Interviewer: The target is a DUF1033 family protein from Bacillaceae.

Target sequence: MKQTWTVLTTKSDAEPWWFFEGWERDIVSERKFESRQAALDAFLEEMKALKRQYPESKRKRENTIAFWNPEEISFCEACDDDLQLYHGLVIFEGNKPMDIHEEDIILEVNRTVGQV

Starting minibinder: NEEFLRKLAEILRFLQAHGPRGLNAAGFAQLKEKNAEFFARLSDEQQEILEDFVAGRFATNVQFFREFIAALPPEDRGLFEEFMEEALRERLQ

Designer: All structures and outcomes here are computed predictions, untested by experiment.

Interviewer: In the first trial, does the binder bind better with Asn61→Pro?

Designer: No, predicted binding is about the same. In helix 5, proline rests against target Phe20 just as asparagine does, so that contact apparently needs no amide. The starting sequence remains the working design.

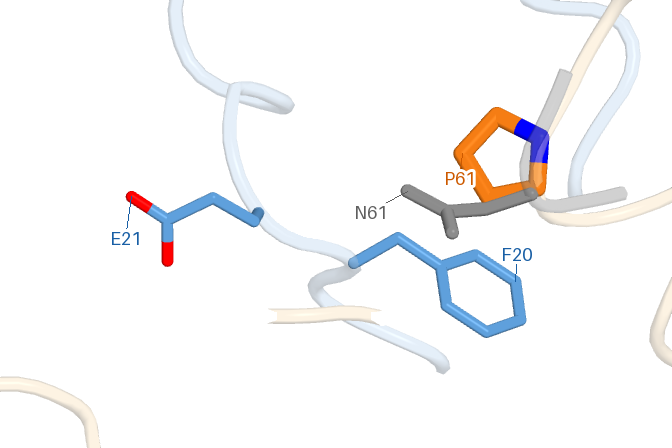
Asn61→Pro beside target Phe20 and Glu21, with the old side chain gray, the new one orange and target residues blue. Throughout, dashed lines are the polar contacts of just the one model drawn; the description keeps to bonds found in a majority of the models.

Interviewer: Briefly: Val62→Ala and binding?

Designer: It improves predicted binding, and we keep it. Valine, in helix 5, touches target Asp13, Ala14 and Phe20, while alanine gives up Ala14. Binder Thr60 now reaches Asp13, and binder Arg66 hydrogen-bonds to that residue's backbone. A smaller side chain may let its neighbors settle against this target loop.

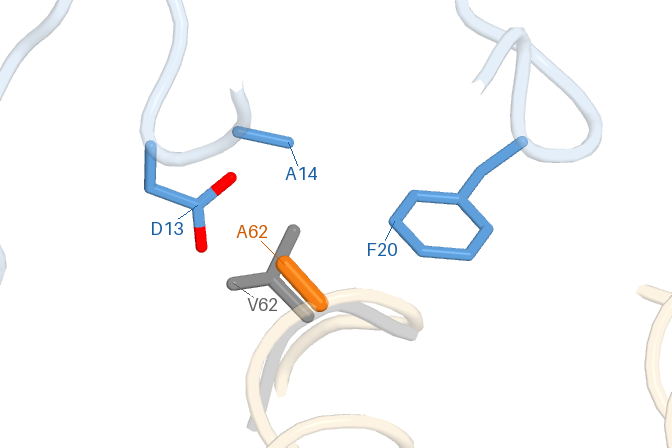
Val62→Ala with target Asp13, Ala14 and Phe20.

Interviewer: Where does Glu81→Val land relative to the working design?

Designer: Below it in the predictions, so we leave it out. Both residues contact target Trp18 from helix 6, but binder Gln16 stops leaning on target Phe20. Short, branched valine may cover the tryptophan less well, and it is generally less comfortable in a helix.

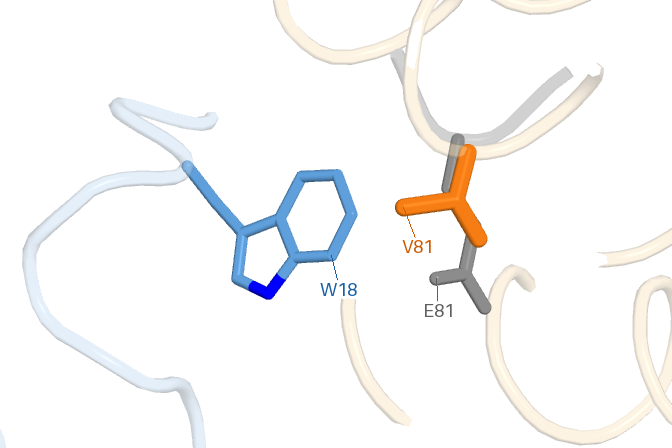
Glu81→Val beside target Trp18.

Interviewer: Does Met84→Asn show enhanced affinity?

Designer: No, predicted affinity is greatly diminished, with no reliable bound arrangement, and methionine stays. It only grazes target Trp18, so that contact hardly explains the loss. Perhaps its greasy side chain supports helix 6 in a way that short, polar asparagine cannot.

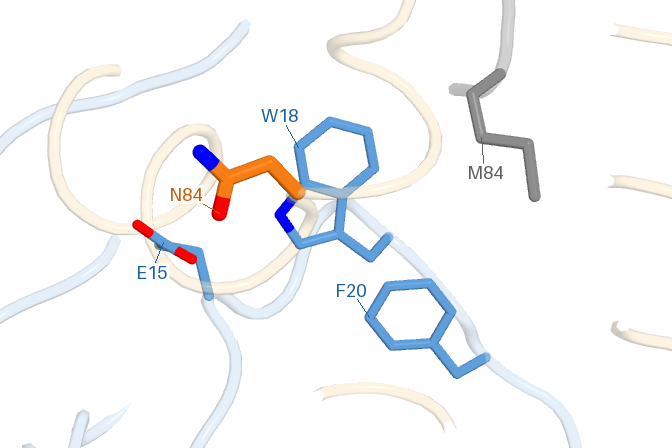
Met84→Asn, overlaid on the earlier design's pose, with target Glu15, Trp18 and Phe20.

Interviewer: Does the binder do better with Leu92→Asp?

Designer: No, it is predicted to bind far worse, and we discard it. Near the end of helix 6, leucine nestles against target Phe19, Trp23 and Pro97, whereas aspartate makes no lasting contact. Those nonpolar rings probably offer a charged group nothing in return for shedding its water.

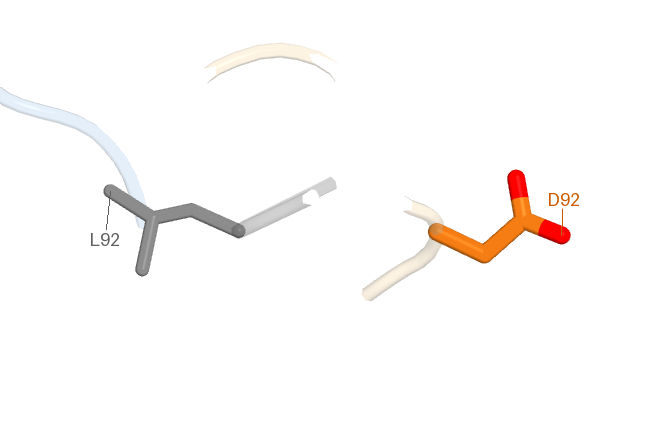
Leu92→Asp, with the old binder overlaid on the new pose and no target residue near enough to draw.

Interviewer: What does Leu88→Val do to binding?

Designer: It impairs modelled binding, so leucine stays. Leucine lies against target Trp18 and Phe20 from helix 6, and valine meets Phe19 instead. Binder Arg13 gains a hydrogen bond to the Trp18 backbone, but that seems poor compensation for losing leucine's reach across both rings.

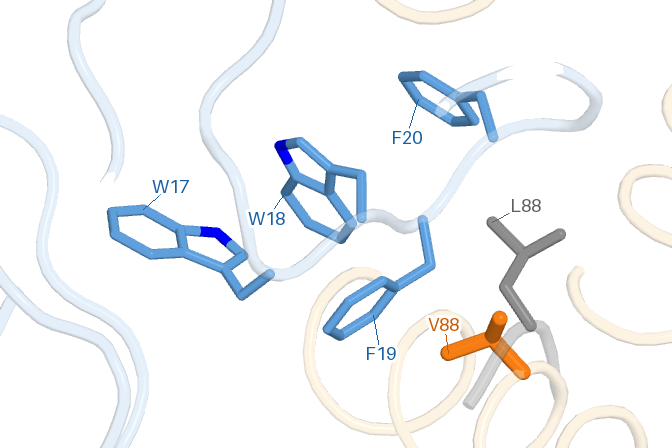
Leu88→Val with target Trp17, Trp18, Phe19 and Phe20.

Interviewer: Where does Gly19→Ile + Asn61→Asp + Gln63→Glu + Leu92→Arg land?

Designer: Far below the working design in the predictions, and none of it is kept. No dependable complex emerges. Beforehand, the binder's loop residue Gly19 has no regular target contact, Asn61 meets target Phe20 and the Glu21 backbone, and Gln63 touches target Cys79. Putting a charge into Leu92's nonpolar site is suspect after the aspartate result, but we cannot assign blame among simultaneous changes.

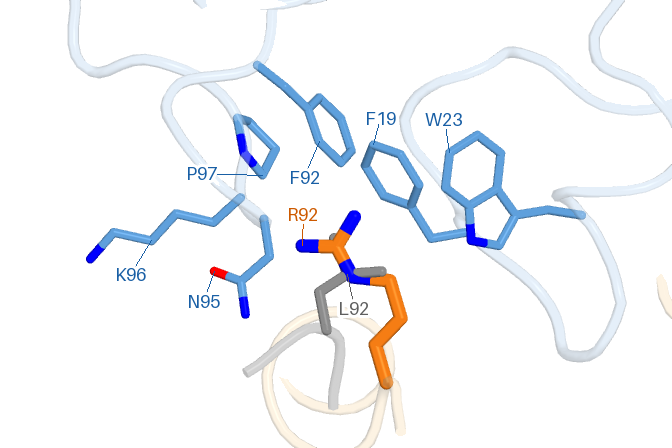
Leu92→Arg, overlaid on the earlier design's pose, with target Phe19, Trp23, Phe92, Asn95, Lys96 and Pro97.

Interviewer: Does Arg91→Lys enhance affinity?

Designer: No, computed affinity is comparable, and arginine stays. Its salt bridge from helix 6 to target Glu21 disappears, and lysine finds no stable partner. Binder Phe65 also leaves target Trp18, while binder Gln16 and Gln93 gain hydrogen bonds to the target's Glu21 backbone and Asn95, respectively. These shifts may cancel, and the salt bridge looks dispensable here.

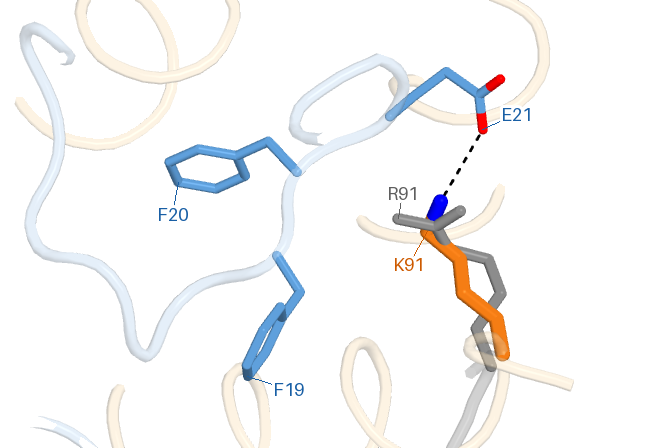
Arg91→Lys with target Phe19, Phe20 and Glu21.

Interviewer: Does the binder bind better with Leu92→Phe?

Designer: Yes, better by prediction, and this becomes the working design. The ring keeps leucine's contacts with target Phe19 and Pro97, loses Trp23, and reaches Lys96 and the target's own Phe92. Binder Gln16 and Arg91 also gain hydrogen bonds to the target backbone. A broader nonpolar side chain seems to suit this ring-lined patch.

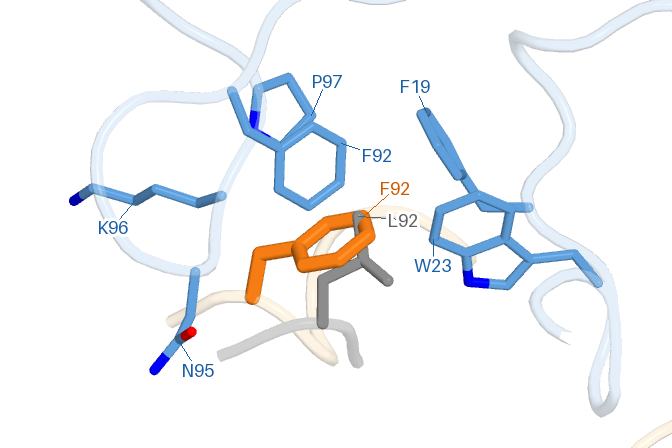
Binder Leu92→Phe with target Phe19, Trp23, Phe92, Asn95, Lys96 and Pro97.

Interviewer: Briefly: Arg66→Val and binding?

Designer: It severely impairs predicted binding, so we set it aside. From helix 5, arginine forms a salt bridge with target Asp13 and a hydrogen bond to its backbone. Valine can do neither and touches target Leu83 instead. The backbone bonds from binder Gln16 and Arg91 vanish too, as does binder Ala59's contact with target Ala78. In this setting, arginine may steady the wider interface.

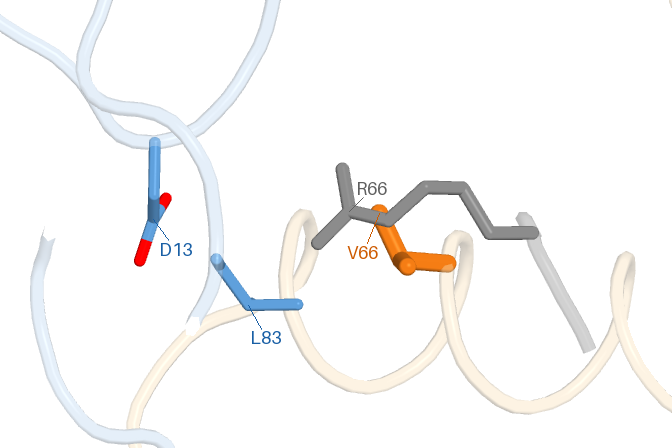
Arg66→Val with target Asp13 and Leu83.

Interviewer: Where does Leu12→Met + Asn61→Pro + Arg66→Val + Glu67→Arg land?

Designer: Above the working design in predicted binding, and the whole set carries forward. Position 12, in helix 1, has no persistent target contact either way. Pro61 retains target Phe20 but lacks asparagine's bond to the Glu21 backbone. Val66 again trades target Asp13 for Leu83, and Arg67 reaches target Cys79, where glutamate had no regular partner. Binder Phe58, Ala62 and Gln63 pick up target Ala78, Phe20 and Cys76, respectively.

So a change that is costly alone can belong to a favorable combination. Helix 5 may sit differently with these new neighbors, but no single change can take the credit.

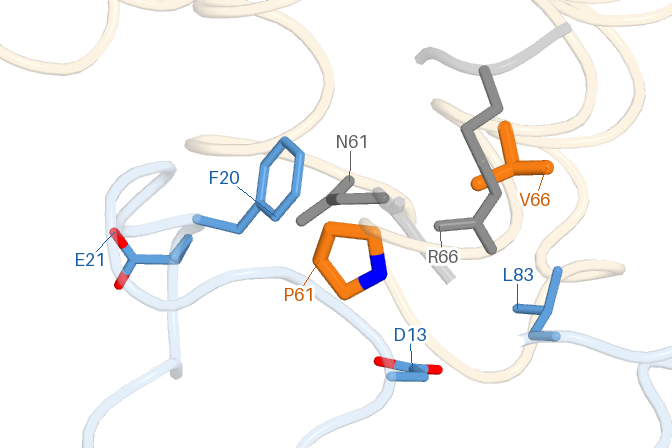
Asn61→Pro and Arg66→Val with target Asp13, Phe20, Glu21 and Leu83.

Interviewer: Does Phe58→Leu show enhanced affinity?

Designer: No, predicted affinity is diminished, and phenylalanine stays. Either residue touches target Ala78 from this binder loop. With leucine, however, binder Thr60 leaves target Asp13 and Gln16 loses its bond to the target's Glu21 backbone. The larger ring may help position the binder, though its own contact does not explain the difference.

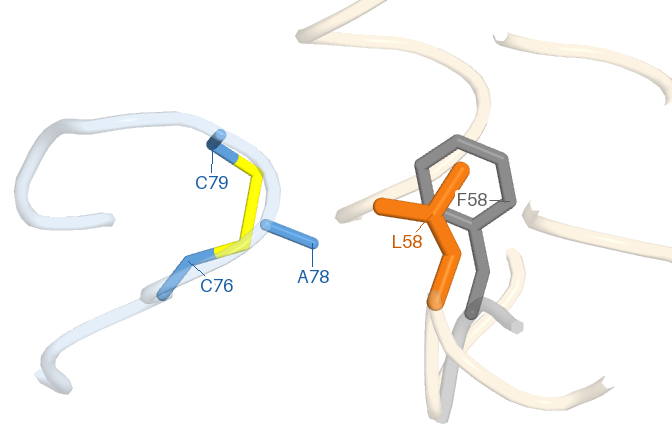
Phe58→Leu with target Cys76, Ala78 and Cys79.

Interviewer: Does the binder do better with Arg91→Ile?

Designer: No, worse in the predictions, so we drop it. Arginine now hydrogen-bonds to the target's Phe19 backbone and pairs with its Glu21 and Glu24, while isoleucine merely brushes Phe19. Binder Gln16 also loses its backbone bond. Since lysine is tolerated in the earlier trial, a long, positive side chain probably suits this acidic neighborhood, even without a fixed salt bridge.

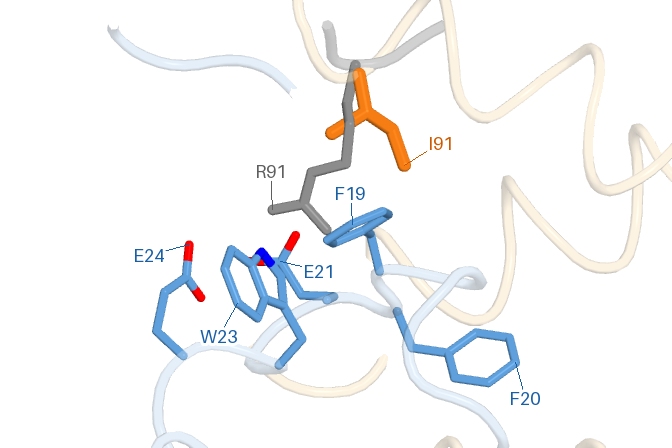
Arg91→Ile with target Phe19, Phe20, Glu21, Trp23 and Glu24.

Interviewer: What does Glu81→Lys do to binding?

Designer: It has essentially no predicted effect, and glutamate stays. Lysine lies against target Trp18 as glutamate does, despite the reversed charge. Taken with the valine result, this suggests that side-chain length or helix compatibility matters more here than the sign of the charge.

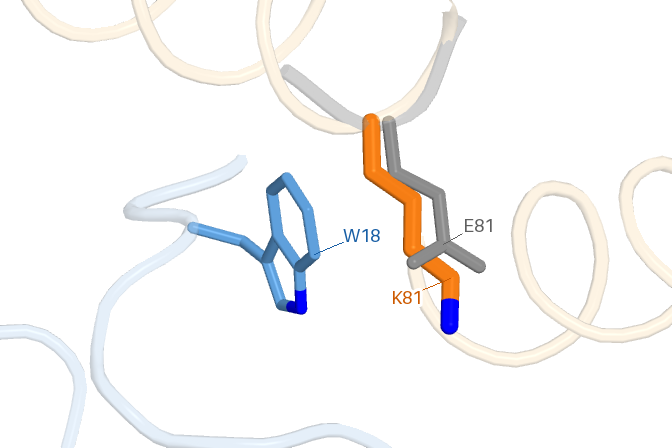
Glu81→Lys beside target Trp18.

Interviewer: Where does Arg21→Gly land?

Designer: Above the working design in modelled binding, so we adopt it. Neither residue at this binder loop position holds on to the target. Elsewhere, binder Gln63 takes over the contact and hydrogen bond with target Asp13 from Thr60, and binder Ala62 also leaves Asp13. Glycine might let the loop relax, but the contacts give no clear cause.

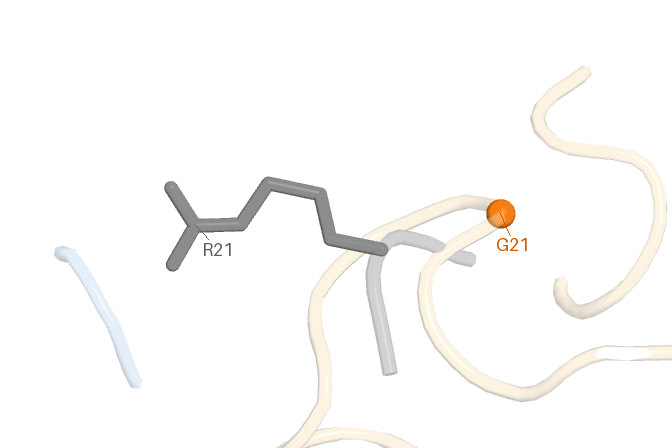
Arg21→Gly, with the old binder overlaid on the new pose and no target residue near enough to draw.

Interviewer: Does Gln16→Glu + Phe58→Tyr + Phe65→Tyr + Leu88→Phe enhance affinity?

Designer: No, computed affinity is diminished, and the working design stands. In helix 1, Glu16 preserves glutamine's contacts with target Phe20 and the Glu21 backbone. Tyr58 adds target Cys79 to Ala78, and Tyr65 stays on target Trp18 and Phe20. Phe88 abandons those rings for Phe19, while binder Glu85 loses Trp18 and Arg91 loses its backbone bond. The shift at 88 echoes the valine trial, although this combination cannot isolate it.

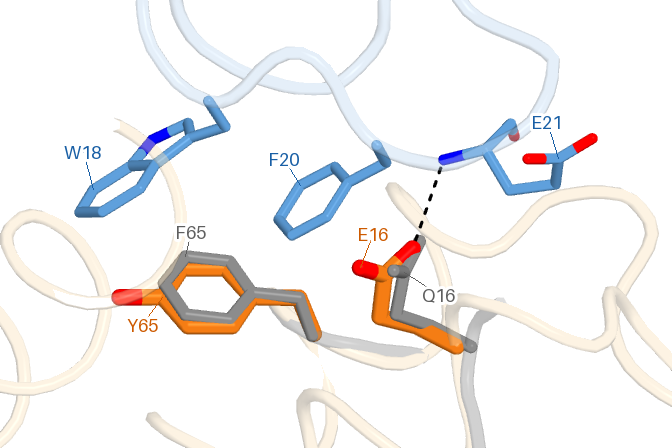
Gln16→Glu and Phe65→Tyr with target Trp18, Phe20 and Glu21.

Interviewer: Which design is best overall?

Designer: The one carrying Leu12→Met + Arg21→Gly + Asn61→Pro + Val62→Ala + Arg66→Val + Glu67→Arg + Leu92→Phe. It is predicted to bind far better than the start, with a confidently modelled interface.

Final sequence: NEEFLRKLAEIMRFLQAHGPGGLNAAGFAQLKEKNAEFFARLSDEQQEILEDFVAGRFATPAQFFVRFIAALPPEDRGLFEEFMEEALRERFQ

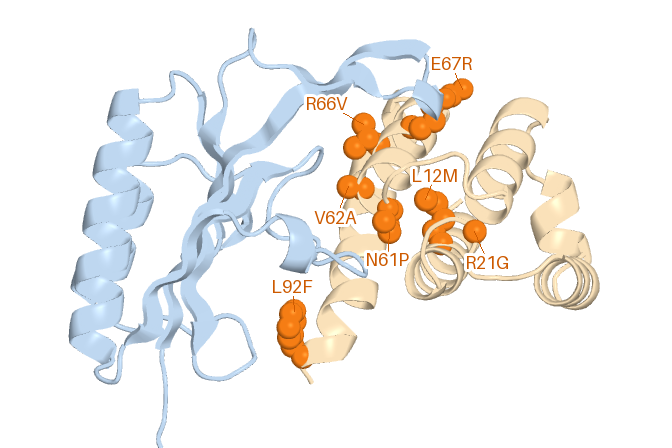
The whole final complex, with the target pale blue, the binder pale orange and side chains that differ from the start as orange spheres.

Interviewer: What does this target want from a binder?

Designer: The predictions favor nonpolar cover for its aromatic loop. Binder Phe65, Met84 and Leu88 meet target Trp18, while Pro61, Ala62, Phe65 and Leu88 meet target Phe20. They favor small alanine at 62, leucine at 88, and phenylalanine at both 58, against target Ala78, and 92, against the patch around target Phe19 and Pro97.

Around that core, they favor long side chains at binder positions 81, with either charge, and 91, preferably positive. Binder Gln16 bonds to the target's Glu21 backbone, Gln63 to target Asp13, and Glu85 pairs with target Lys60 and Arg61, though no trial isolates their value.

The predictions argue against aspartate at 92, asparagine at 84, leucine at 58, and branched valine at 81 or 88 or isoleucine at 91. They favor Val66 only with its accompanying changes, so avoid removing the binder's Arg66 on its own.